The target was a bacterial protein containing a hemerythrin-like domain. Its site was a helical surface, approached here by a nanobody (VHH).

Target sequence: MKYELTKDLETGNTLIDSEHRELFRMVNNLQEACAKGQGRSQVETAAGFLVNYVKKHFRDEQNLQTSVSYPGYPAHRSFHENYISQISAAADTILVSNADIASLAELNRLIGILIAHIRTEDKKLAAYIVSYKKQK

Starting nanobody: QVQLVESGGGMVQPGGSLRLSCAASGFIFKIYNMSWVRRAPGKGPEWVSDINWDGSSTYYADSVKGRFTISRDNAKNTLYLQMNSLKPEDTALYYCVKLEGGTRPFGGSWGQGTQVTVSS

The predicted pose of the binder on its target:
Amino acid sequence: MKYELTKDLETGNTLIDSEHRELFRMVNNLQEACAKGQGRSQVETAAGFLVNYVKKHFRDEQNLQTSVSYPGYPAHRSFHENYISQISAAADTILVSNADIASLAELNRLIGILIAHIRTEDKKLAAYIVSYKKQK
Amino acid sequence: QVQLVESGGGMVQPGGSLRLSCAASGFIFKIYNMSWVRRAPGKGPEWVSDINWDGSSTYYADSVKGRFTISRDNAKNTLYLQMNSLKPEDTALYYCVKLEGGTRPFGGSWGQGTQVTVSS
């Protein structure tokens, strides 16, 4: 399955959208490595890149939120912490299980959660930032 | 299965040095923050040091700051603790800890520990 940052997922914020696009590229790379039966080292590398980029993205997003005193920051931080825990565990399971059907299904479920978060919460953040800039 | 195997402990005189190692397997080492925790005889656990997943940030308890250095080698899946200027108060069982994304210093998966004894 390939994931792309479609028009309906774009927030209009350059940083957020570029990082979402890169996240989807890394998801696709991991899934491709698993589907091609690439070796354990290559799957581990792709999984490590994905999880560490999720952390970077969430940190960059949280820095943006605090810079504009975003009222939704506590809920976003809570989502981010829980998501990092889940995606890290899913990545470990893919490695340990040699990418069995159950481990790949869990990854896809977590990507669906991220997409839903983008559609609802990250768009709200982007709209808030536009409003914040007009007041300055 | 998470496996954390500490080594490098032993007996040293006050002022001596030891280097602890922790070999990690069963998980993607390079995505987790790691910690050293110690437990002195008859006492509860005491946080010693944290290192973030890529090694760029390190943190220390005040009691060890300036004497201990945490490091990691993500290519070898190994966590280290360099301990210099050791004091009798540093006598403890030292544990390698895989942190589970939270901020709790004693949460996560623990190794079996390696004994450090500082005595004259």
């Amino acid at each position: 399955m390939k994931y792309e940052l479609t028009k309906d997922l774009e927030t209009g914020n350059t940083l957020i959208d570029s990082e979402h696009r890169e996240l989807f590229r890394m998801v696709n790379n991991l899934q491709e490595a698993c589907a091609k039966g690439q070796g354990r080292s290559q799957v581990e590398t792709a999984a490590g890149f994905l999880v560490n980029y999720v952390k970077k993205h969430f940190r960059d997003e949280q820095n943006l939120q605090t810079s504009v005193s975003y009222p939704g920051y506590p809920a976003h931080r809570s989502f981010h912490e829980n998501y990092i825990s889940q995606i890290s565990a899913a990545a470990d399971t893919i490695l340990v299980s040699n990418a069995d059907i159950a481990s790949l299904a869990e990854l896809n479920r977590l990507i669906g959660i991220l997409i839903a978060h983008i559609r609802t919460e990250d768009k709200k953040l982007a709209a808030y930032i536009v409003s914040y800039k007009k007041q300055k | 299965q998470v496996q954390l195997v500490e080594s490098g402990g032993g007996m040293v005189q006050p002022g001596g040095s030891l280097r602890l190692s922790c070999a990690a397997s069963g998980f993607i080492f390079k995505i987790y923050n790691m910690s050293w925790v110690r437990r002195a005889p008859g006492k509860g656990p005491e946080w010693v040091s944290d290192i973030n997943w890529d090694g760029s940030s390190t943190y220390y308890a005040d009691s060890v700051k300036g004497r201990f250095t945490i490091s990691r080698d993500n290519a070898k899946n190994t966590l280290y603790l360099q301990m210099n200027s050791l004091k009798p108060e540093d006598t403890a069982l030292y544990y390698c800890v895989k942190l589970e994304g939270g901020t709790r210093p004693f949460g996560g998966s623990w190794g079996q520990g390696t004994q450090v004894t500082v005595s004259s």

Residues were numbered sequentially along each chain, without an antibody scheme. The site spanned target residues Glu44 to Arg59 and Glu81 to Val96, mixing charged, polar and nonpolar side chains. All structures were modeled, and the effects on binding are computed estimates that no experiment has tested. Each round mutated the best design so far, termed the parent.

## Round 1: I28N and W53Y

Binder Ile28, in CDR1, lay against target Glu44, Ala91, Asp92 and Leu95, while Trp53, in CDR2, rested on target Asn52 and Lys55. Mutating both produced a large predicted loss. The variant could not be placed reliably, and neither mutation could be blamed alone.

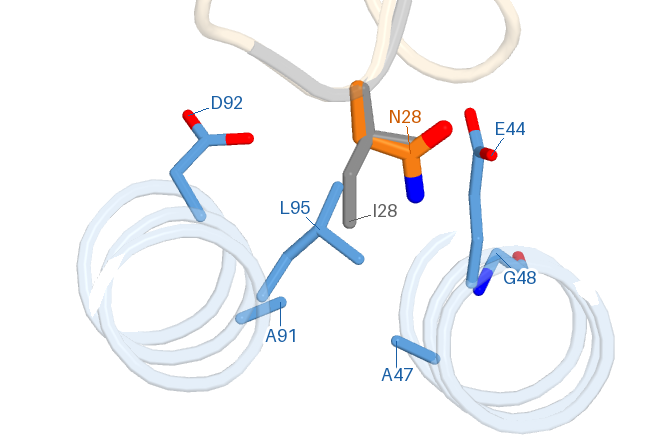
I28N overlaid on the parent's pose, with the old side chain gray, the new one orange, and target residues, including Ala91 and Leu95, blue. Each close-up shows one of several predicted models, with close polar atoms joined by dashes; the text follows the consensus of the predictions, so the two can differ.

## Round 2: I28Y

I28Y alone replaced the same isoleucine, whose backbone also hydrogen-bonded to target Asp92. The variant scored far below the parent. No dependable pose emerged; a bulky, hydroxyl-bearing ring probably suited the nonpolar patch at target Ala91 and Leu95 poorly.

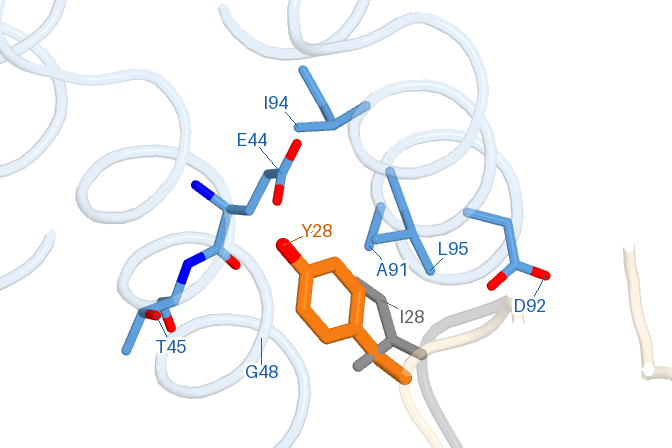
I28Y beside target Glu44, Ala91, Asp92 and Leu95.

## Round 3: F27W and I28L

F27W enlarged a CDR1 ring that grazed target Asp92, and I28L reshaped the side chain against Ala91 and Leu95. Predicted binding was weaker, and the pose uncertain. Leucine preserved hydrophobicity, so either its different branching or the larger neighboring ring may have interfered.

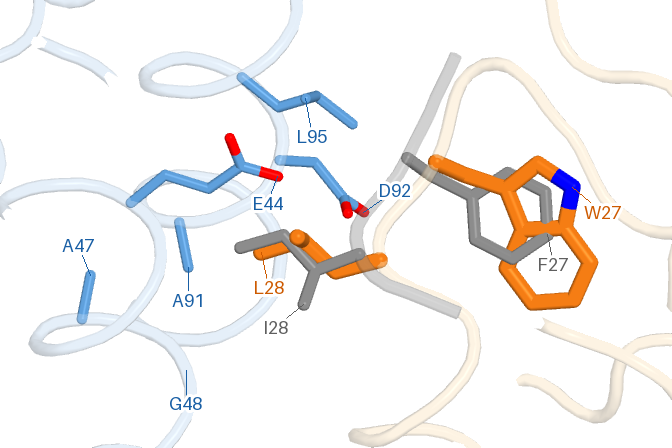
F27W and I28L near target Glu44, Asp92 and Leu95.

## Round 4: I28K and K98Y

I28K put a charge at that nonpolar contact, while K98Y removed one from CDR3, where binder Lys98 lightly touched target Asp92. The pair was predicted to destabilize the complex greatly. Its contacts were unresolved, although burying a lysine would plausibly be costly.

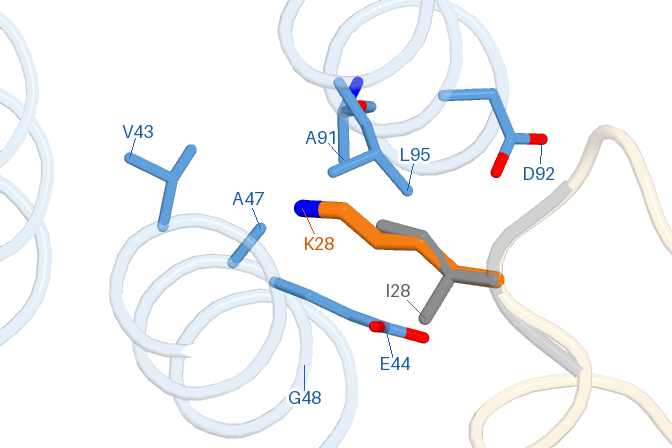
I28K overlaid on the parent's pose, near target Glu44, Ala91 and Leu95.

## Round 5: K98H

K98H changed only the lysine near target Asp92. It underperformed in silico and gave no reliable pose. Histidine, shorter and mostly neutral, may have given up an attraction to the aspartate.

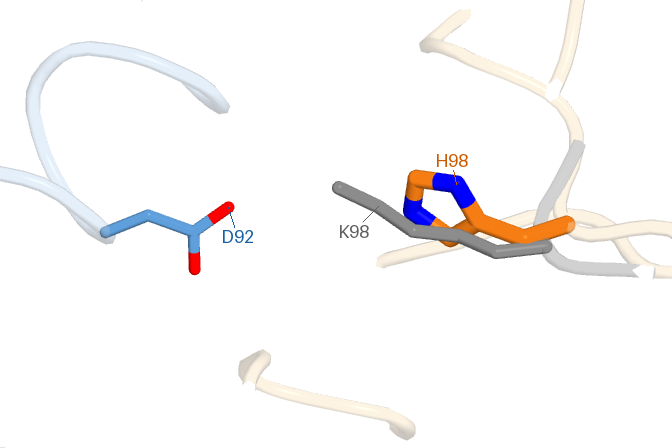
K98H beside target Asp92.

## Round 6: I28H and I31L

I28H altered the contact with target Ala91 and Leu95. I31L replaced a CDR1 residue nestled among target Gly48, Val51, Asn52 and Ser88, with a backbone hydrogen bond to Lys55. Predicted binding was much weaker. With the pose in doubt, polarity at position 28 and shape at 31 both remained possible causes.

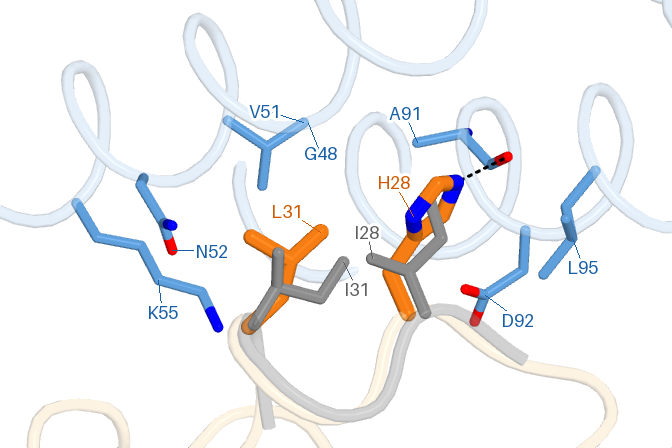
I28H and I31L near target Val51, Asn52, Ala91 and Leu95.

## Round 7: K98G

K98G removed the side chain that reached toward target Asp92. A large predicted loss followed, without a trustworthy pose. The lysine's slight contact hardly explained this, but lost charge and a looser CDR3 base could both have contributed.

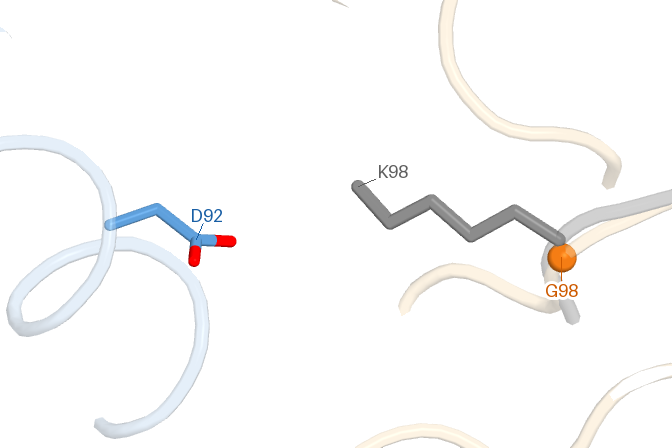
K98G overlaid on the parent's pose, with target Asp92.

## Round 8: Y32N

Binder Tyr32, in CDR1, lay against target Ser88 and Asp92 and hydrogen-bonded to the latter. Y32N scored far below the parent and could not be positioned confidently. Asparagine can form hydrogen bonds but presumably lacked the ring's reach or packing surface.

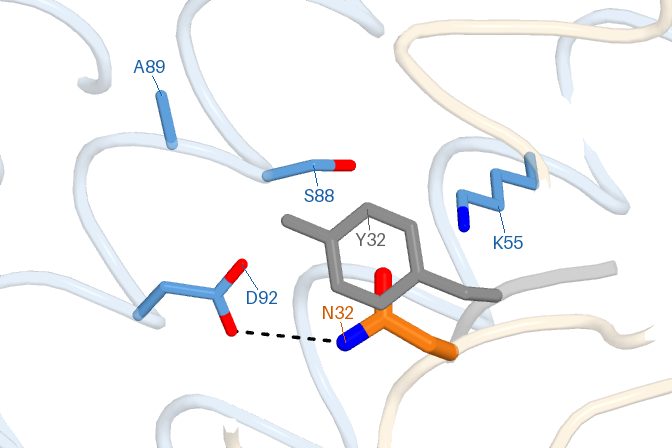
Y32N near target Ser88 and Asp92.

## Round 9: Y32H

Y32H put a smaller ring in place of the tyrosine contacting target Ser88 and Asp92. It outperformed the parent in silico and was carried forward. His32 kept the hydrogen bond and packing with Asp92 but no longer rested on Ser88. The compact ring may have met the carboxylate at a better angle.

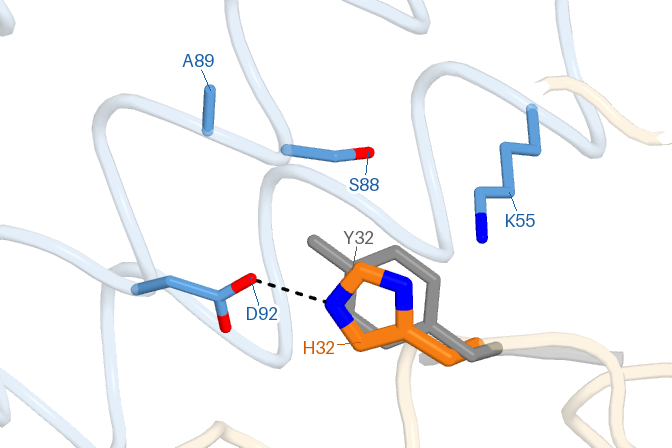
Y32H near target Ser88 and Asp92.

## Round 10: G26A

G26A added a methyl group where CDR1 skimmed target Leu95 and Val96. Predicted binding was essentially unchanged, and the parent was retained. Ala26 remained equally peripheral, apparently adding little packing.

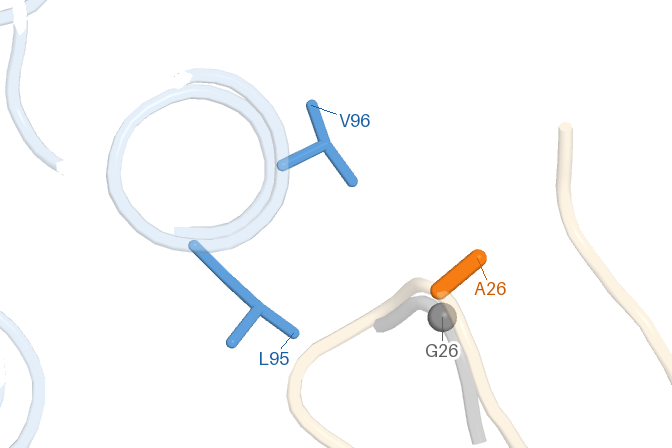
G26A beside target Leu95 and Val96.

## Round 11: W53Y and P105R

W53Y changed the ring resting on target Asn52 and Lys55, and P105R replaced a CDR3 proline that had no persistent target contact. Together they yielded a predicted gain, and both entered the parent. Tyr53 kept the same partners, while Arg105 made no lasting contact. The contacts therefore did not explain the gain, and neither mutation could be credited separately.

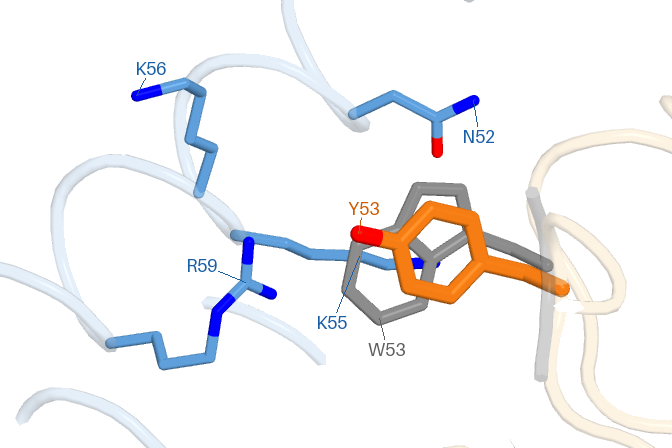
W53Y near target Asn52, Lys55 and Arg59.

## Round 12: F27R and I28Y

Binder Phe27 brushed target Asp92 and Leu95, beside Ile28 on its nonpolar patch. With F27R and I28Y, predicted binding was far weaker, and no credible pose was found. The tyrosine had been damaging alone in round 2 and might have sufficed here, leaving the arginine's effect unknown.

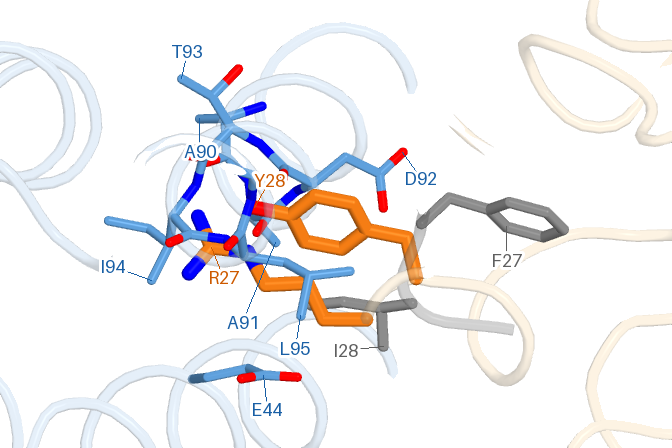
F27R and I28Y overlaid on the parent's pose, near target Ala91, Asp92 and Leu95.

## Round 13: I28F and K30S

I28F enlarged the residue on that patch, while K30S shortened a CDR1 lysine lying against target Gly48. The variant scored below the parent. Phe28 kept the isoleucine's contacts and added Gly48; Ser30 lost Gly48 but retained the backbone hydrogen bond to target Asn52. Crowding by the ring or loss of the lysine could have been responsible.

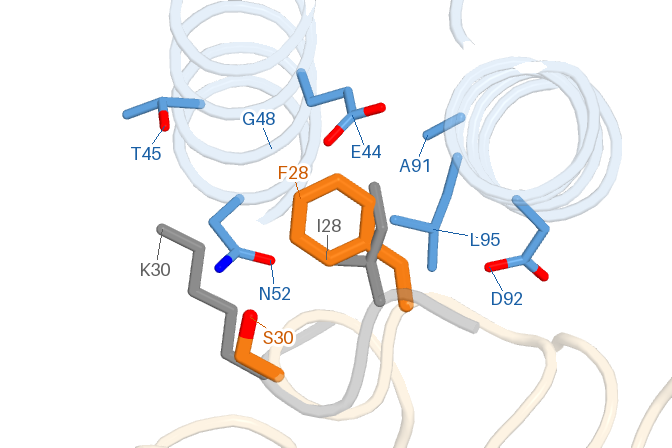
I28F and K30S near target Gly48, Asn52, Ala91 and Leu95.

## Round 14: G102P

G102P replaced a CDR3 glycine with no consistent target contact. It was predicted to stabilize the complex greatly, and the variant became the parent. Pro102 packed against target Glu81 and Ile84, binder Arg105 formed a salt bridge with Glu81, and the backbone of binder Glu100 hydrogen-bonded to target Ser85. In CDR1, Phe27 settled onto target Asp92, while Lys30 left Gly48. Because proline restricts the backbone, it probably held CDR3 in a shape that let several residues engage together.

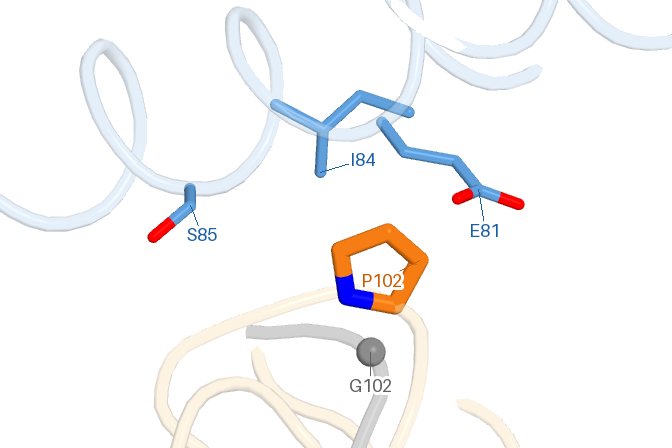
G102P beside target Glu81, Ile84 and Ser85.

## Round 15: G26S

G26S placed a hydroxyl where glycine bordered target Leu95 and Val96. The variant scored about level with the parent and was not kept. Like alanine, serine only grazed those residues, suggesting that this edge tolerated small side chains.

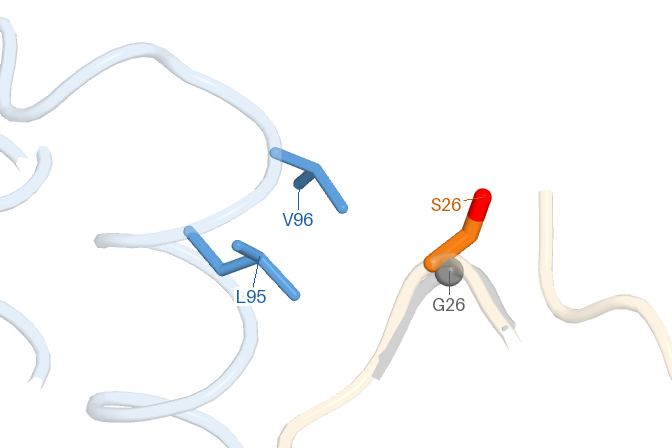
G26S beside target Leu95 and Val96.

## Round 16: H32Q

H32Q exchanged the ring hydrogen-bonded to target Asp92 for a flexible amide. The predicted loss was large, and the binding mode uncertain. Together with Y32N, this implied that hydrogen-bonding capacity without a ring was insufficient here.

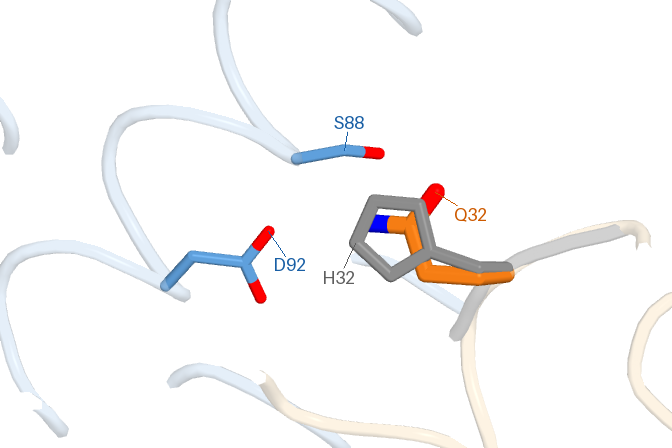
H32Q overlaid on the parent's pose, with target Ser88 and Asp92.

## Round 17: F106E

Binder Phe106, in CDR3, lay across target Glu81, Asn82 and Ser85. F106E underperformed in silico, and Glu106 found no stable partner. The binder also lost the Glu100 bond to Ser85 and the packing of Pro102 on Glu81 and Phe27 on Asp92, although its Lys30 regained Gly48 and Tyr53 hydrogen-bonded to target Arg59. Loss of the ring and repulsion from Glu81 probably loosened CDR3.

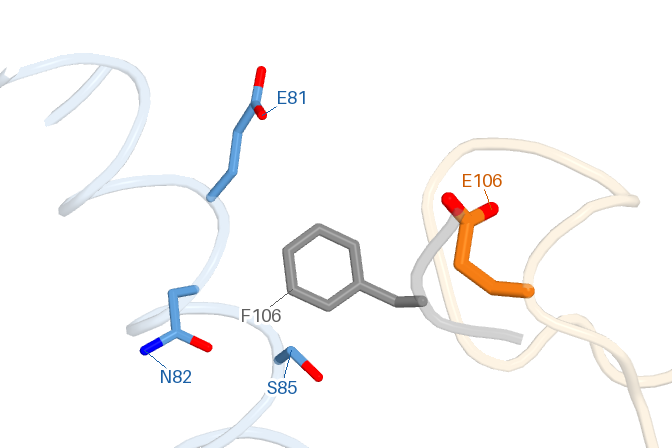
F106E near target Glu81, Asn82 and Ser85.

## What the predictions favored

The best design, from round 14, carried Y32H, W53Y, G102P and P105R. It scored far above the start, with a confidently modeled interface.

Final nanobody: QVQLVESGGGMVQPGGSLRLSCAASGFIFKIHNMSWVRRAPGKGPEWVSDINYDGSSTYYADSVKGRFTISRDNAKNTLYLQMNSLKPEDTALYYCVKLEGPTRRFGGSWGQGTQVTVSS

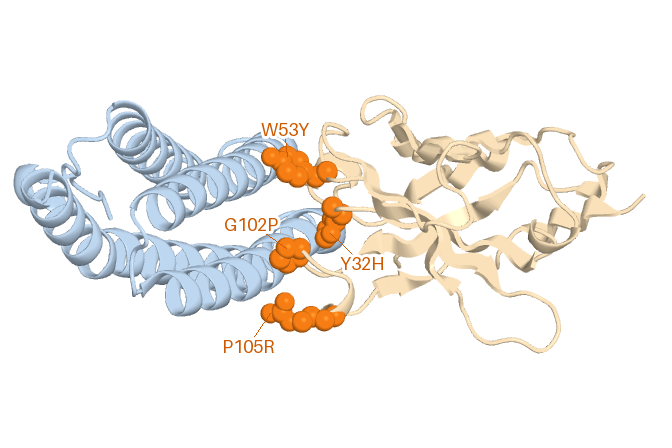
The final complex, with the target pale blue, the binder pale orange and the mutated side chains as orange spheres.

The predictions favored a binder gripping the target around Asp92 with CDR1 and around Glu81 with CDR3. Binder Ile28 and Ile31 supplied branched nonpolar side chains, although Ile31 was never varied alone. Position 32 did best with a hydrogen-bonding ring, histidine ahead of tyrosine, and position 98 with lysine, which formed a salt bridge to target Asp92 in the final model. In CDR3, rigid Pro102 and aromatic Phe106 were preferred, with Arg105 pairing with target Glu81. Either tryptophan or tyrosine at binder position 53 covered target Asn52 and Lys55, and position 26 accepted small residues without benefit.

The models argued against amides at binder position 32, removal of Lys98 and an acid at 106. Every variant replacing Ile28 also fared worse, especially with polar or charged side chains, though only tyrosine was tested there in isolation.